Swapping residues in a minibinder against an Enhydrobacter response regulator

The target is a response regulator from Enhydrobacter sp., possibly just one domain of it: MASFNNPKAGQDPGRLDGLNILVAEDDFVIAEYVRTVIEWAGGSAIGPAAMVANARTLAMTEPLDGAVLDIQLRDGDAVPIMDLLDSRGVPFVVLTGHAHTVLPNRFHHAPYLAKPFEEAELIRRLAEALEYGRAPLPAWRHMTSRARGNC

The starting binder is: SDEEERAEKLRERIEVSAMVLAGFPDLREQVDEIKDRLNRSEPDEAELRDKPRKMRRLLREAMELRRRQ

All structures and outcomes here are computed predictions, and none has been tested by experiment.

The first candidate is E29A/R66E/R67Q. Binder R66 forms a salt bridge with target D27 and rests on V29, while binder E29 and R67 make no steady contact. Are the swaps tolerated without loss of predicted affinity?

Result: Yes, predicted affinity even improves, and this becomes the running best. Q67 packs against target K115 and P116, and E66 keeps V29 but sits near the like-charged D27. Binder S17 loosens from target E32, and binder R49 leaves W40. A neutral glutamine may suit the neighbouring lysine better than arginine does, though no swap is tested alone.

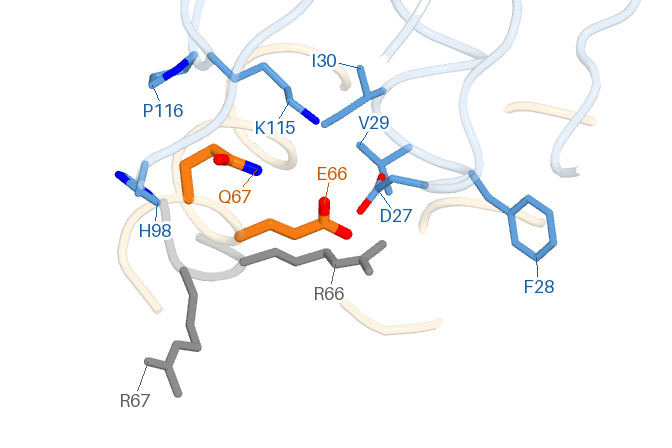
R66E and R67Q near target D27, V29, K115 and P116, with old side chains gray, new ones orange and target residues blue. Throughout, dashed lines are the polar contacts of just the one model drawn; the text goes by what most predictions agree on, which may be fewer bonds.

Next is S17K/R56L/A62Y. Binder S17 grazes target E32, A62 touches V29, and R56 lies across Y33, T36, V37 and W40, forming a salt bridge with E119. Is predicted binding tighter, looser or the same?

Result: Much looser, with no reliable pose. Leucine lacks arginine's reach and charge, a plausible cause, although the two bulkier replacements could also crowd the interface.

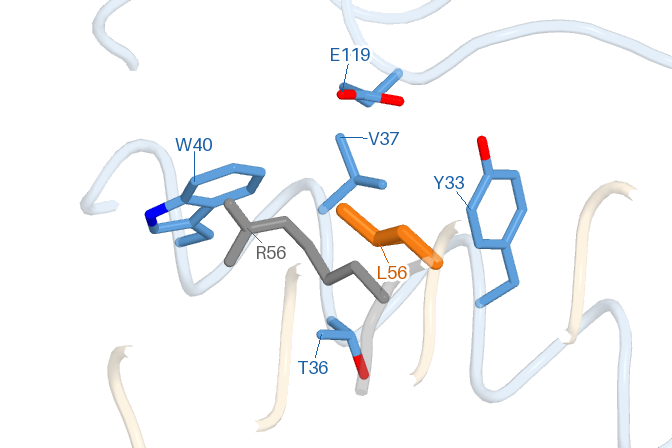
R56L beside target Y33, W40 and E119.

R56G/M63L/E66Q changes the same arginine, along with binder M63, which nestles among target I30, Y33, P116 and F117, and E66, beside D27 and V29. Is it likely to gain or lose affinity?

Result: Likely to lose a great deal. G56 only brushes target Y33, and L63 touches V29, I30 and Y33 but misses P116 and F117. The lost packing and salt bridge probably outweigh Q66's new hydrogen bond to D27.

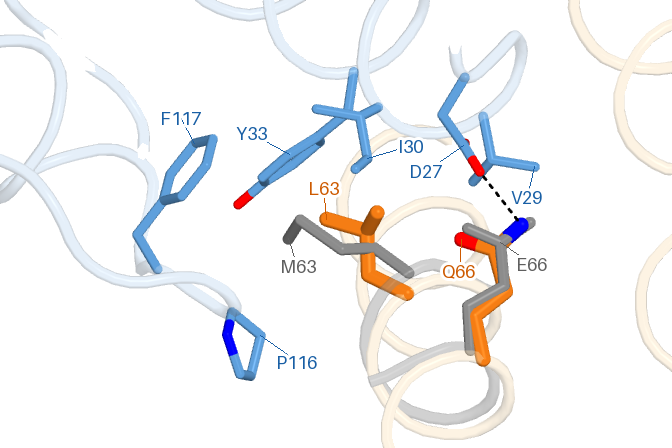
M63L and E66Q near target D27, I30, Y33 and P116.

Binder R60 packs against target Y33 and E118. Would you expect R60Q to help the binder engage?

Result: No, it should hinder engagement severely, and the pose becomes uncertain. This lone swap suggests that a long, positive side chain matters between the aromatic ring and the acid.

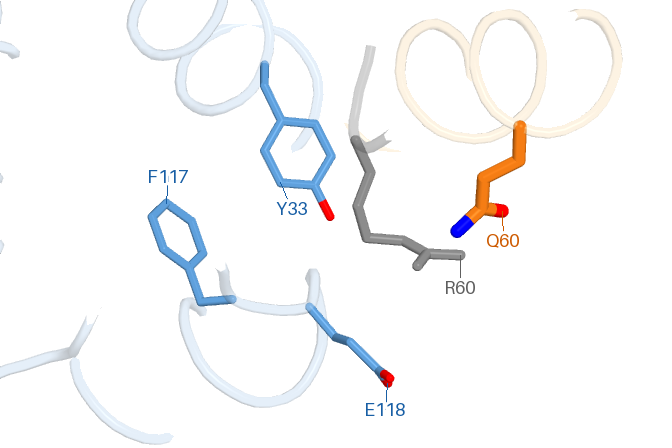
R60Q overlaid on the earlier pose, with target Y33 and E118.

L59N/R60M/E66I replaces that arginine again, plus binder L59, which rests on target E32 and Y33, and E66, by D27 and V29. Would you expect it to destabilise the complex?

Result: Yes, the complex is likely much less stable, and no dependable pose emerges. Methionine is long but uncharged, and asparagine puts a polar group where leucine covered the tyrosine. Either could be responsible.

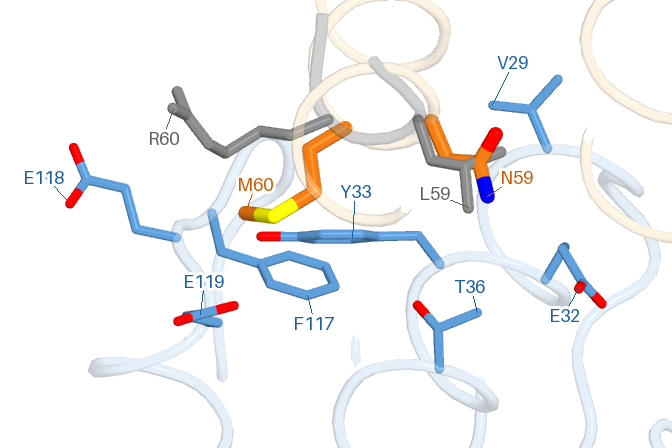
R60M and L59N overlaid on the earlier pose, with target E32, Y33 and E118.

In R49K/E66H/Q67S, binder R49 starts without a steady partner, E66 lies by target D27 and V29, and Q67 touches K115 and P116. Does predicted affinity survive these swaps?

Result: No, some affinity is predicted to be lost. H66 hydrogen-bonds to target D27 but leaves V29, S67 keeps only P116, and K49 stays unengaged. Packing may count for more here than pairing with D27.

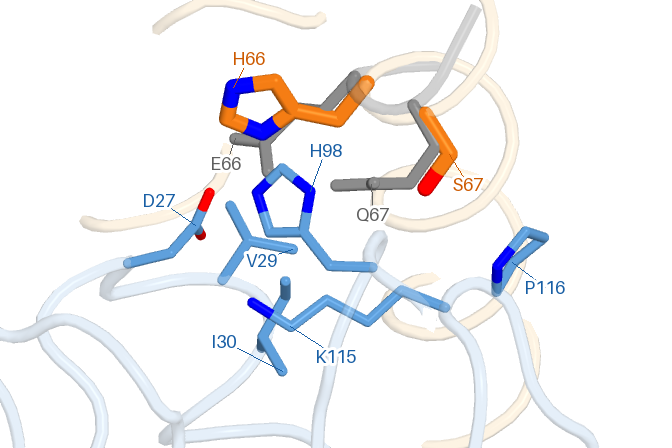
Q67S and E66H near target D27, V29, K115 and P116.

L59I replaces the binder leucine on target E32 and Y33 with its isomer. What is the verdict on predicted binding: tighter, looser or the same?

Result: Far looser. I59 keeps target Y33 but loses E32, while binder R56 loses V37 and E66 loses V29. Isoleucine branches closer to the backbone, which probably changes how the helix seats.

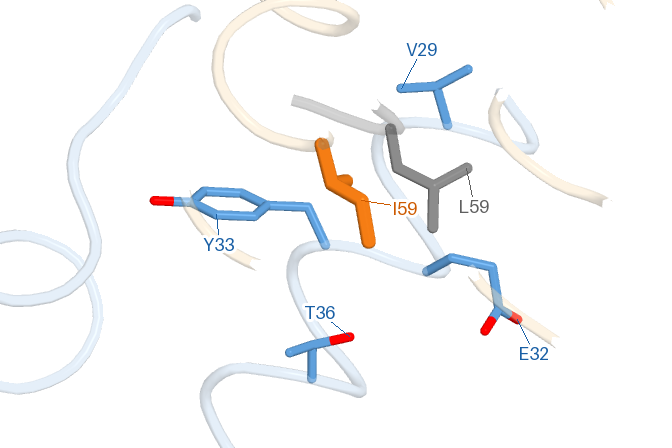
L59I beside target E32 and Y33.

Now take E5R/V16A/R49A. Of these binder residues, only V16 has a steady contact, with target E32. Should affinity rise or fall?

Result: It is predicted to fall sharply, leaving no trustworthy pose. Trimming V16 may remove support from the binder's first helix, but the two charge changes could contribute.

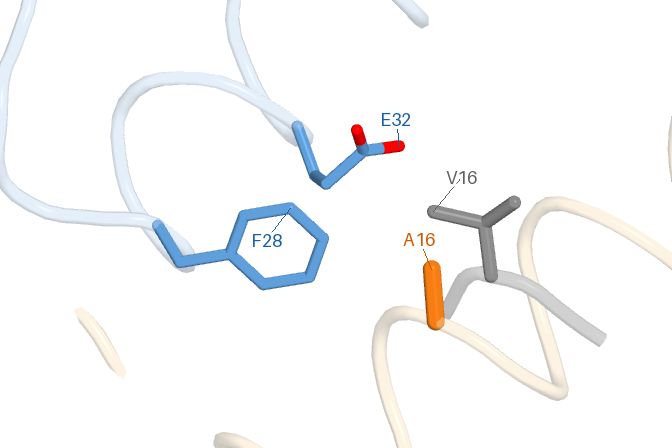
V16A near target F28 and E32.

M63I alters only the binder methionine that sits among target I30, Y33, P116 and F117. Would you expect it to aid engagement?

Result: No, it should be a major hindrance, and the binder finds no convincing placement. Both residues are hydrophobic, so the site seems to need methionine's slender, flexible shape.

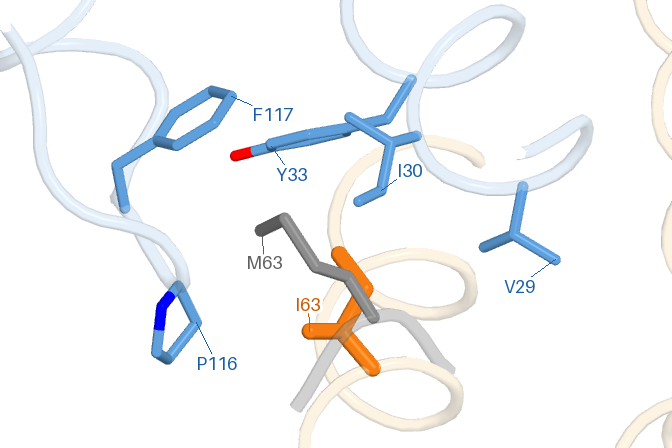
M63I overlaid on the earlier pose, with target I30, Y33, P116 and F117.

V20I/R49L/M63Y changes that methionine, the unpartnered binder R49, and V20, which touches target F28, V29 and E32. Is the complex likely to be destabilised?

Result: Yes, it is predicted to be far less stable. Y63 touches target I30, K115 and P116 but loses Y33 and F117, and I20 loses F28. The larger side chains probably fit poorly, and L49's new contact with W40 does not make up for it.

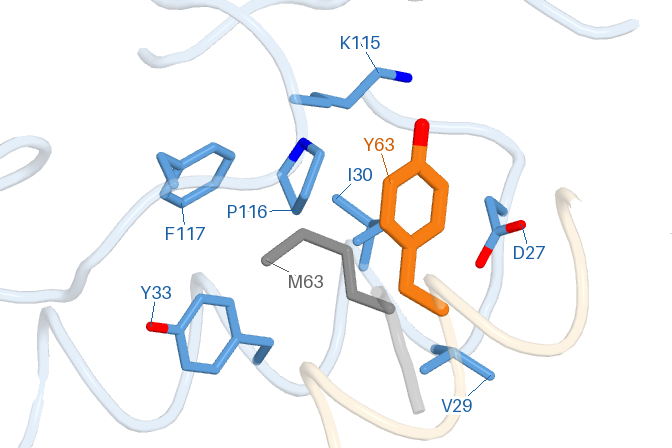
M63Y among target I30, Y33, K115, P116 and F117.

V20Y/R60I/M63I swaps binder V20 on target F28, V29 and E32, R60 on Y33 and E118, and M63 in its hydrophobic niche. Is this tolerated in the prediction?

Result: No, predicted affinity drops steeply and the pose is unresolved. M63I alone has a similar effect, so little can be inferred about the other swaps.

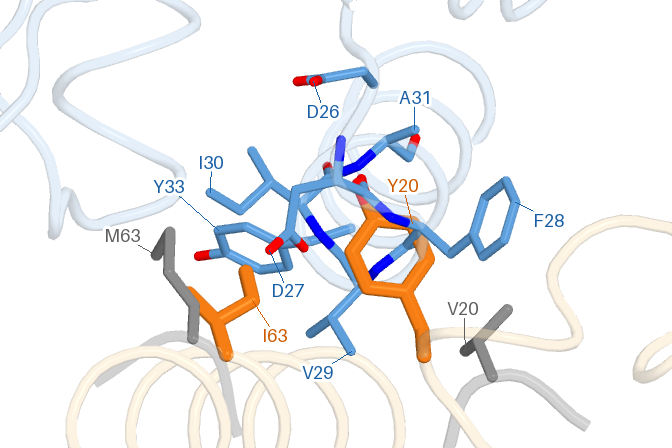
V20Y and M63I overlaid on the earlier pose, with target F28, V29, I30 and Y33.

Binder L65 has no steady contact with the target. With L65I, is predicted binding tighter, looser or unchanged?

Result: Tighter, and this is the new running best. I65 makes no steady contact either, so the contacts do not explain the gain.

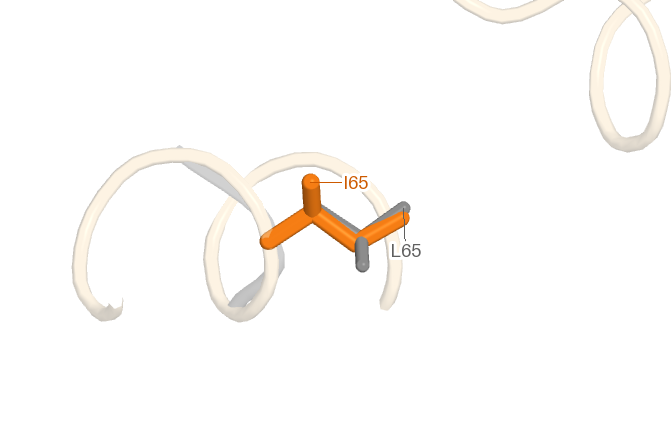
L65I, with no target residue close enough to draw.

L48M/R49A/P52S changes a stretch of the binder's third helix where none of these residues steadily touches the target. Is affinity likely to be gained or lost?

Result: Likely gained, and the swaps join the running best. A49 and S52 pack on target W40, which M48 just grazes. Binder M55 gains target T36, while binder R13 loses a salt bridge to E32. Small side chains and the removal of a proline may let the helix settle against the tryptophan, though the credit cannot be divided.

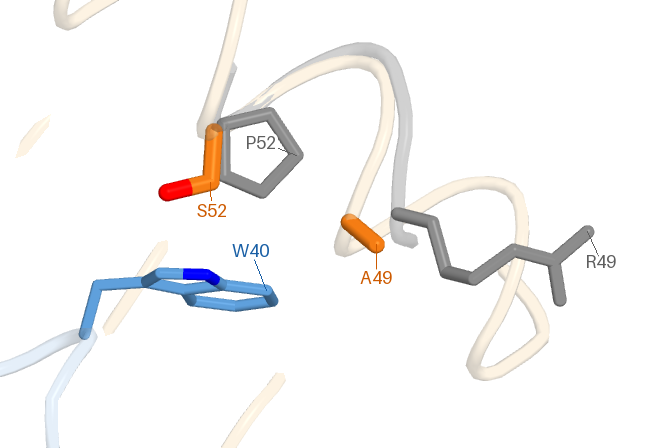
R49A and P52S beside target W40.

Binder E15, in the first helix, has no steady target partner. Should E15A help engagement?

Result: No, it is predicted to hinder it greatly. A15 also stays clear of the target, and binder V20 even gains a contact with target E32. The contacts offer no explanation.

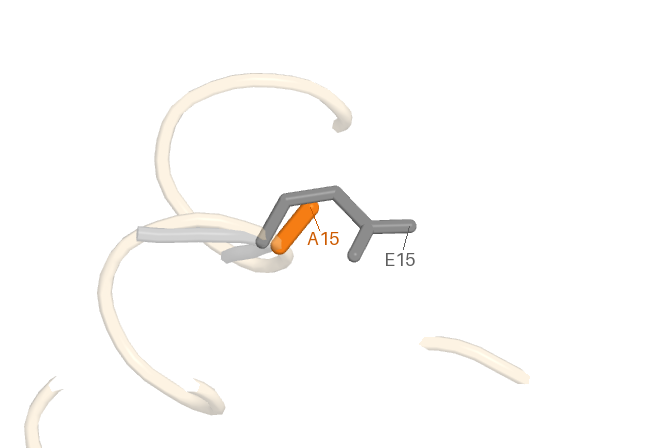
E15A, with no target residue near enough to show.

In V16A/R57Q/E66Q, binder V16 starts on target E32, R57 has no steady partner, and E66 lies by D27 and V29. Would you expect a destabilised complex?

Result: Yes, stability likely falls a long way. The pose shifts, none of the new residues holds a contact, and binder A62 leaves target V29. V16A and E66Q each appear in an earlier poor candidate, but neither is isolated.

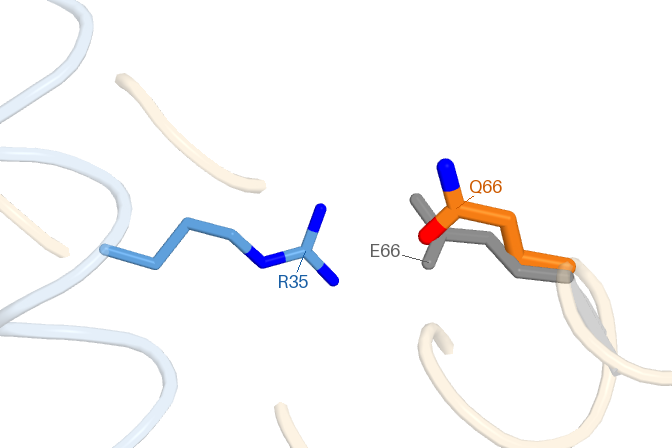
E66Q near target R35, with the old binder overlaid on the new pose.

Consider R13I/L59G/A62K. Binder R13 packs on target R35 and T36 and forms a salt bridge with E39, L59 covers E32 and Y33, and A62 touches V29. Is predicted affinity preserved?

Result: No, the predicted loss is large, with no credible pose. Isoleucine cannot form the salt bridge, glycine gives up leucine's packing, and lysine may crowd target V29.

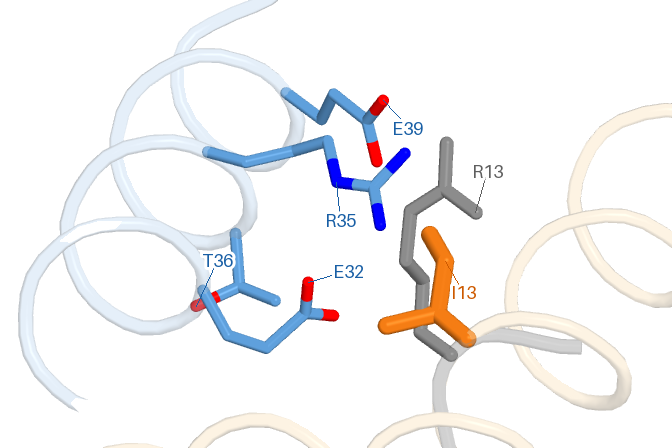
R13I overlaid on the earlier pose, with target R35, T36 and E39.

S52D/R56K/E66D acts on binder S52 at target W40, E66 by D27 and V29, and R56, which spans T36, V37 and W40 and pairs with E119. Tighter, looser or the same in the prediction?

Result: Much looser. K56 keeps the salt bridge and touches target Y33 but loses W40, D52 stays on W40 near the like-charged E119, and D66 loses V29. New contacts from binder R13, V20 and M48 do not compensate. Repulsion and the loss of arginine's broad, flat tip are both plausible causes.

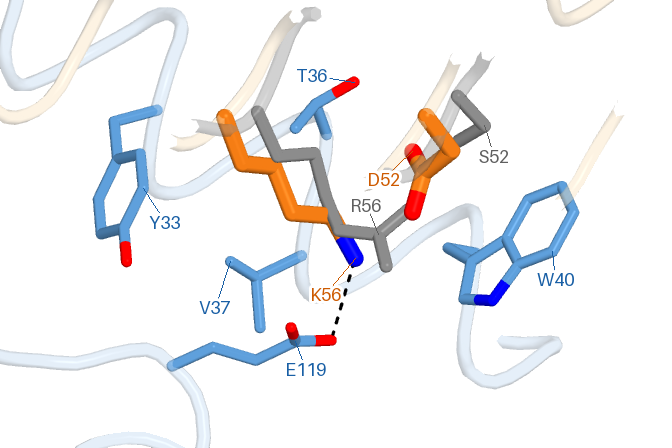
R56K and S52D near target Y33, W40 and E119.

For S17K/S52I/E64V, binder S17 skims target E32, S52 rests on W40, and E64 touches P116. Is a gain or a loss of affinity more likely?

Result: A large loss is likely, and the pose is in doubt. Isoleucine may be too bulky against target W40, although S17K also features in an earlier candidate with no settled pose.

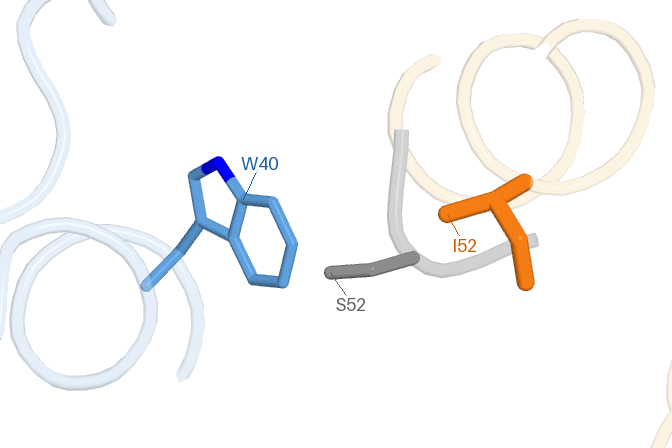
S52I overlaid on the earlier pose, with target W40.

A49G/S52E/R56Y changes binder residues that all touch target W40, with R56 also reaching T36, V37 and E119. Would you expect it to help the binder engage?

Result: No, engagement should suffer badly, and no pose is well supported. Removing the positive charge and adding an acid near target E119 probably hurts, and glycine may weaken the helix.

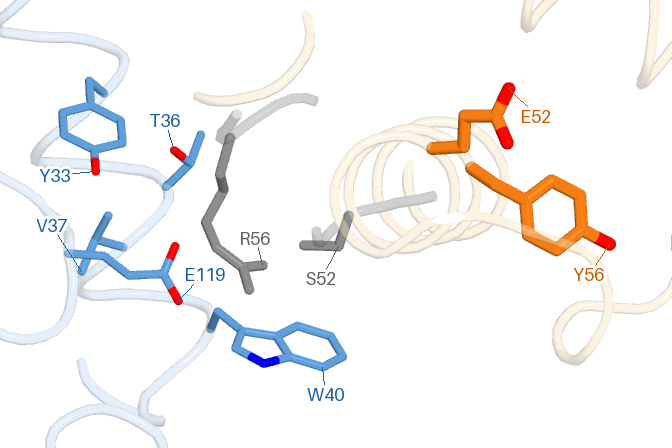
R56Y and S52E overlaid on the earlier pose, with target W40 and E119.

The best design overall carries E29A/L48M/R49A/P52S/L65I/R66E/R67Q. It is predicted to bind far better than the start, with a confidently modelled interface.

Its sequence is: SDEEERAEKLRERIEVSAMVLAGFPDLRAQVDEIKDRLNRSEPDEAEMADKSRKMRRLLREAMEIEQRQ

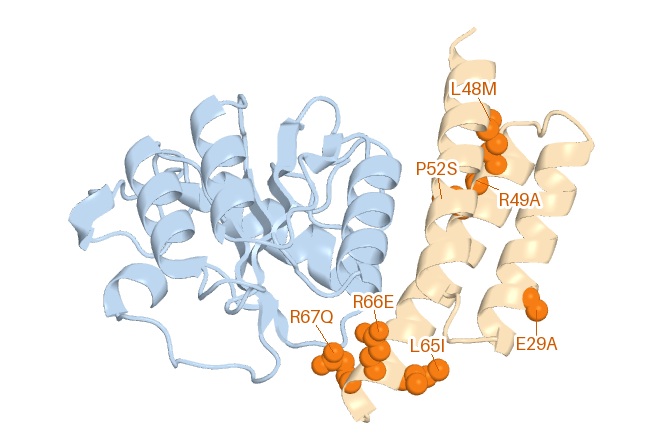
The final complex, with the target pale blue, the binder pale orange and changed side chains as orange spheres.

The predictions favor a binder whose third helix carries most of the interface. Single swaps make the clearest case for leucine at 59 on target E32 and Y33, arginine at 60 by Y33 and E118, and methionine at 63 among I30, Y33, P116 and F117. Combined swaps point to arginine at 56 bridging to target E119, small residues at 49 and 52 against W40, and glutamine at 67 on K115 and P116. The best design also keeps binder A62 and E66 on target V29, while its first helix supplies R13 for target E39 and valines at 16 and 20 for E32, F28 and V29.

The predictions argue against isoleucine at binder positions 59 and 63, against losing the charge at 56 or 60, and, more tentatively, against acids or bulk at 52. Pairing with target D27 appears dispensable. Positions without steady contacts still need care, since the predictions favor glutamate over alanine at 15 and isoleucine over leucine at 65.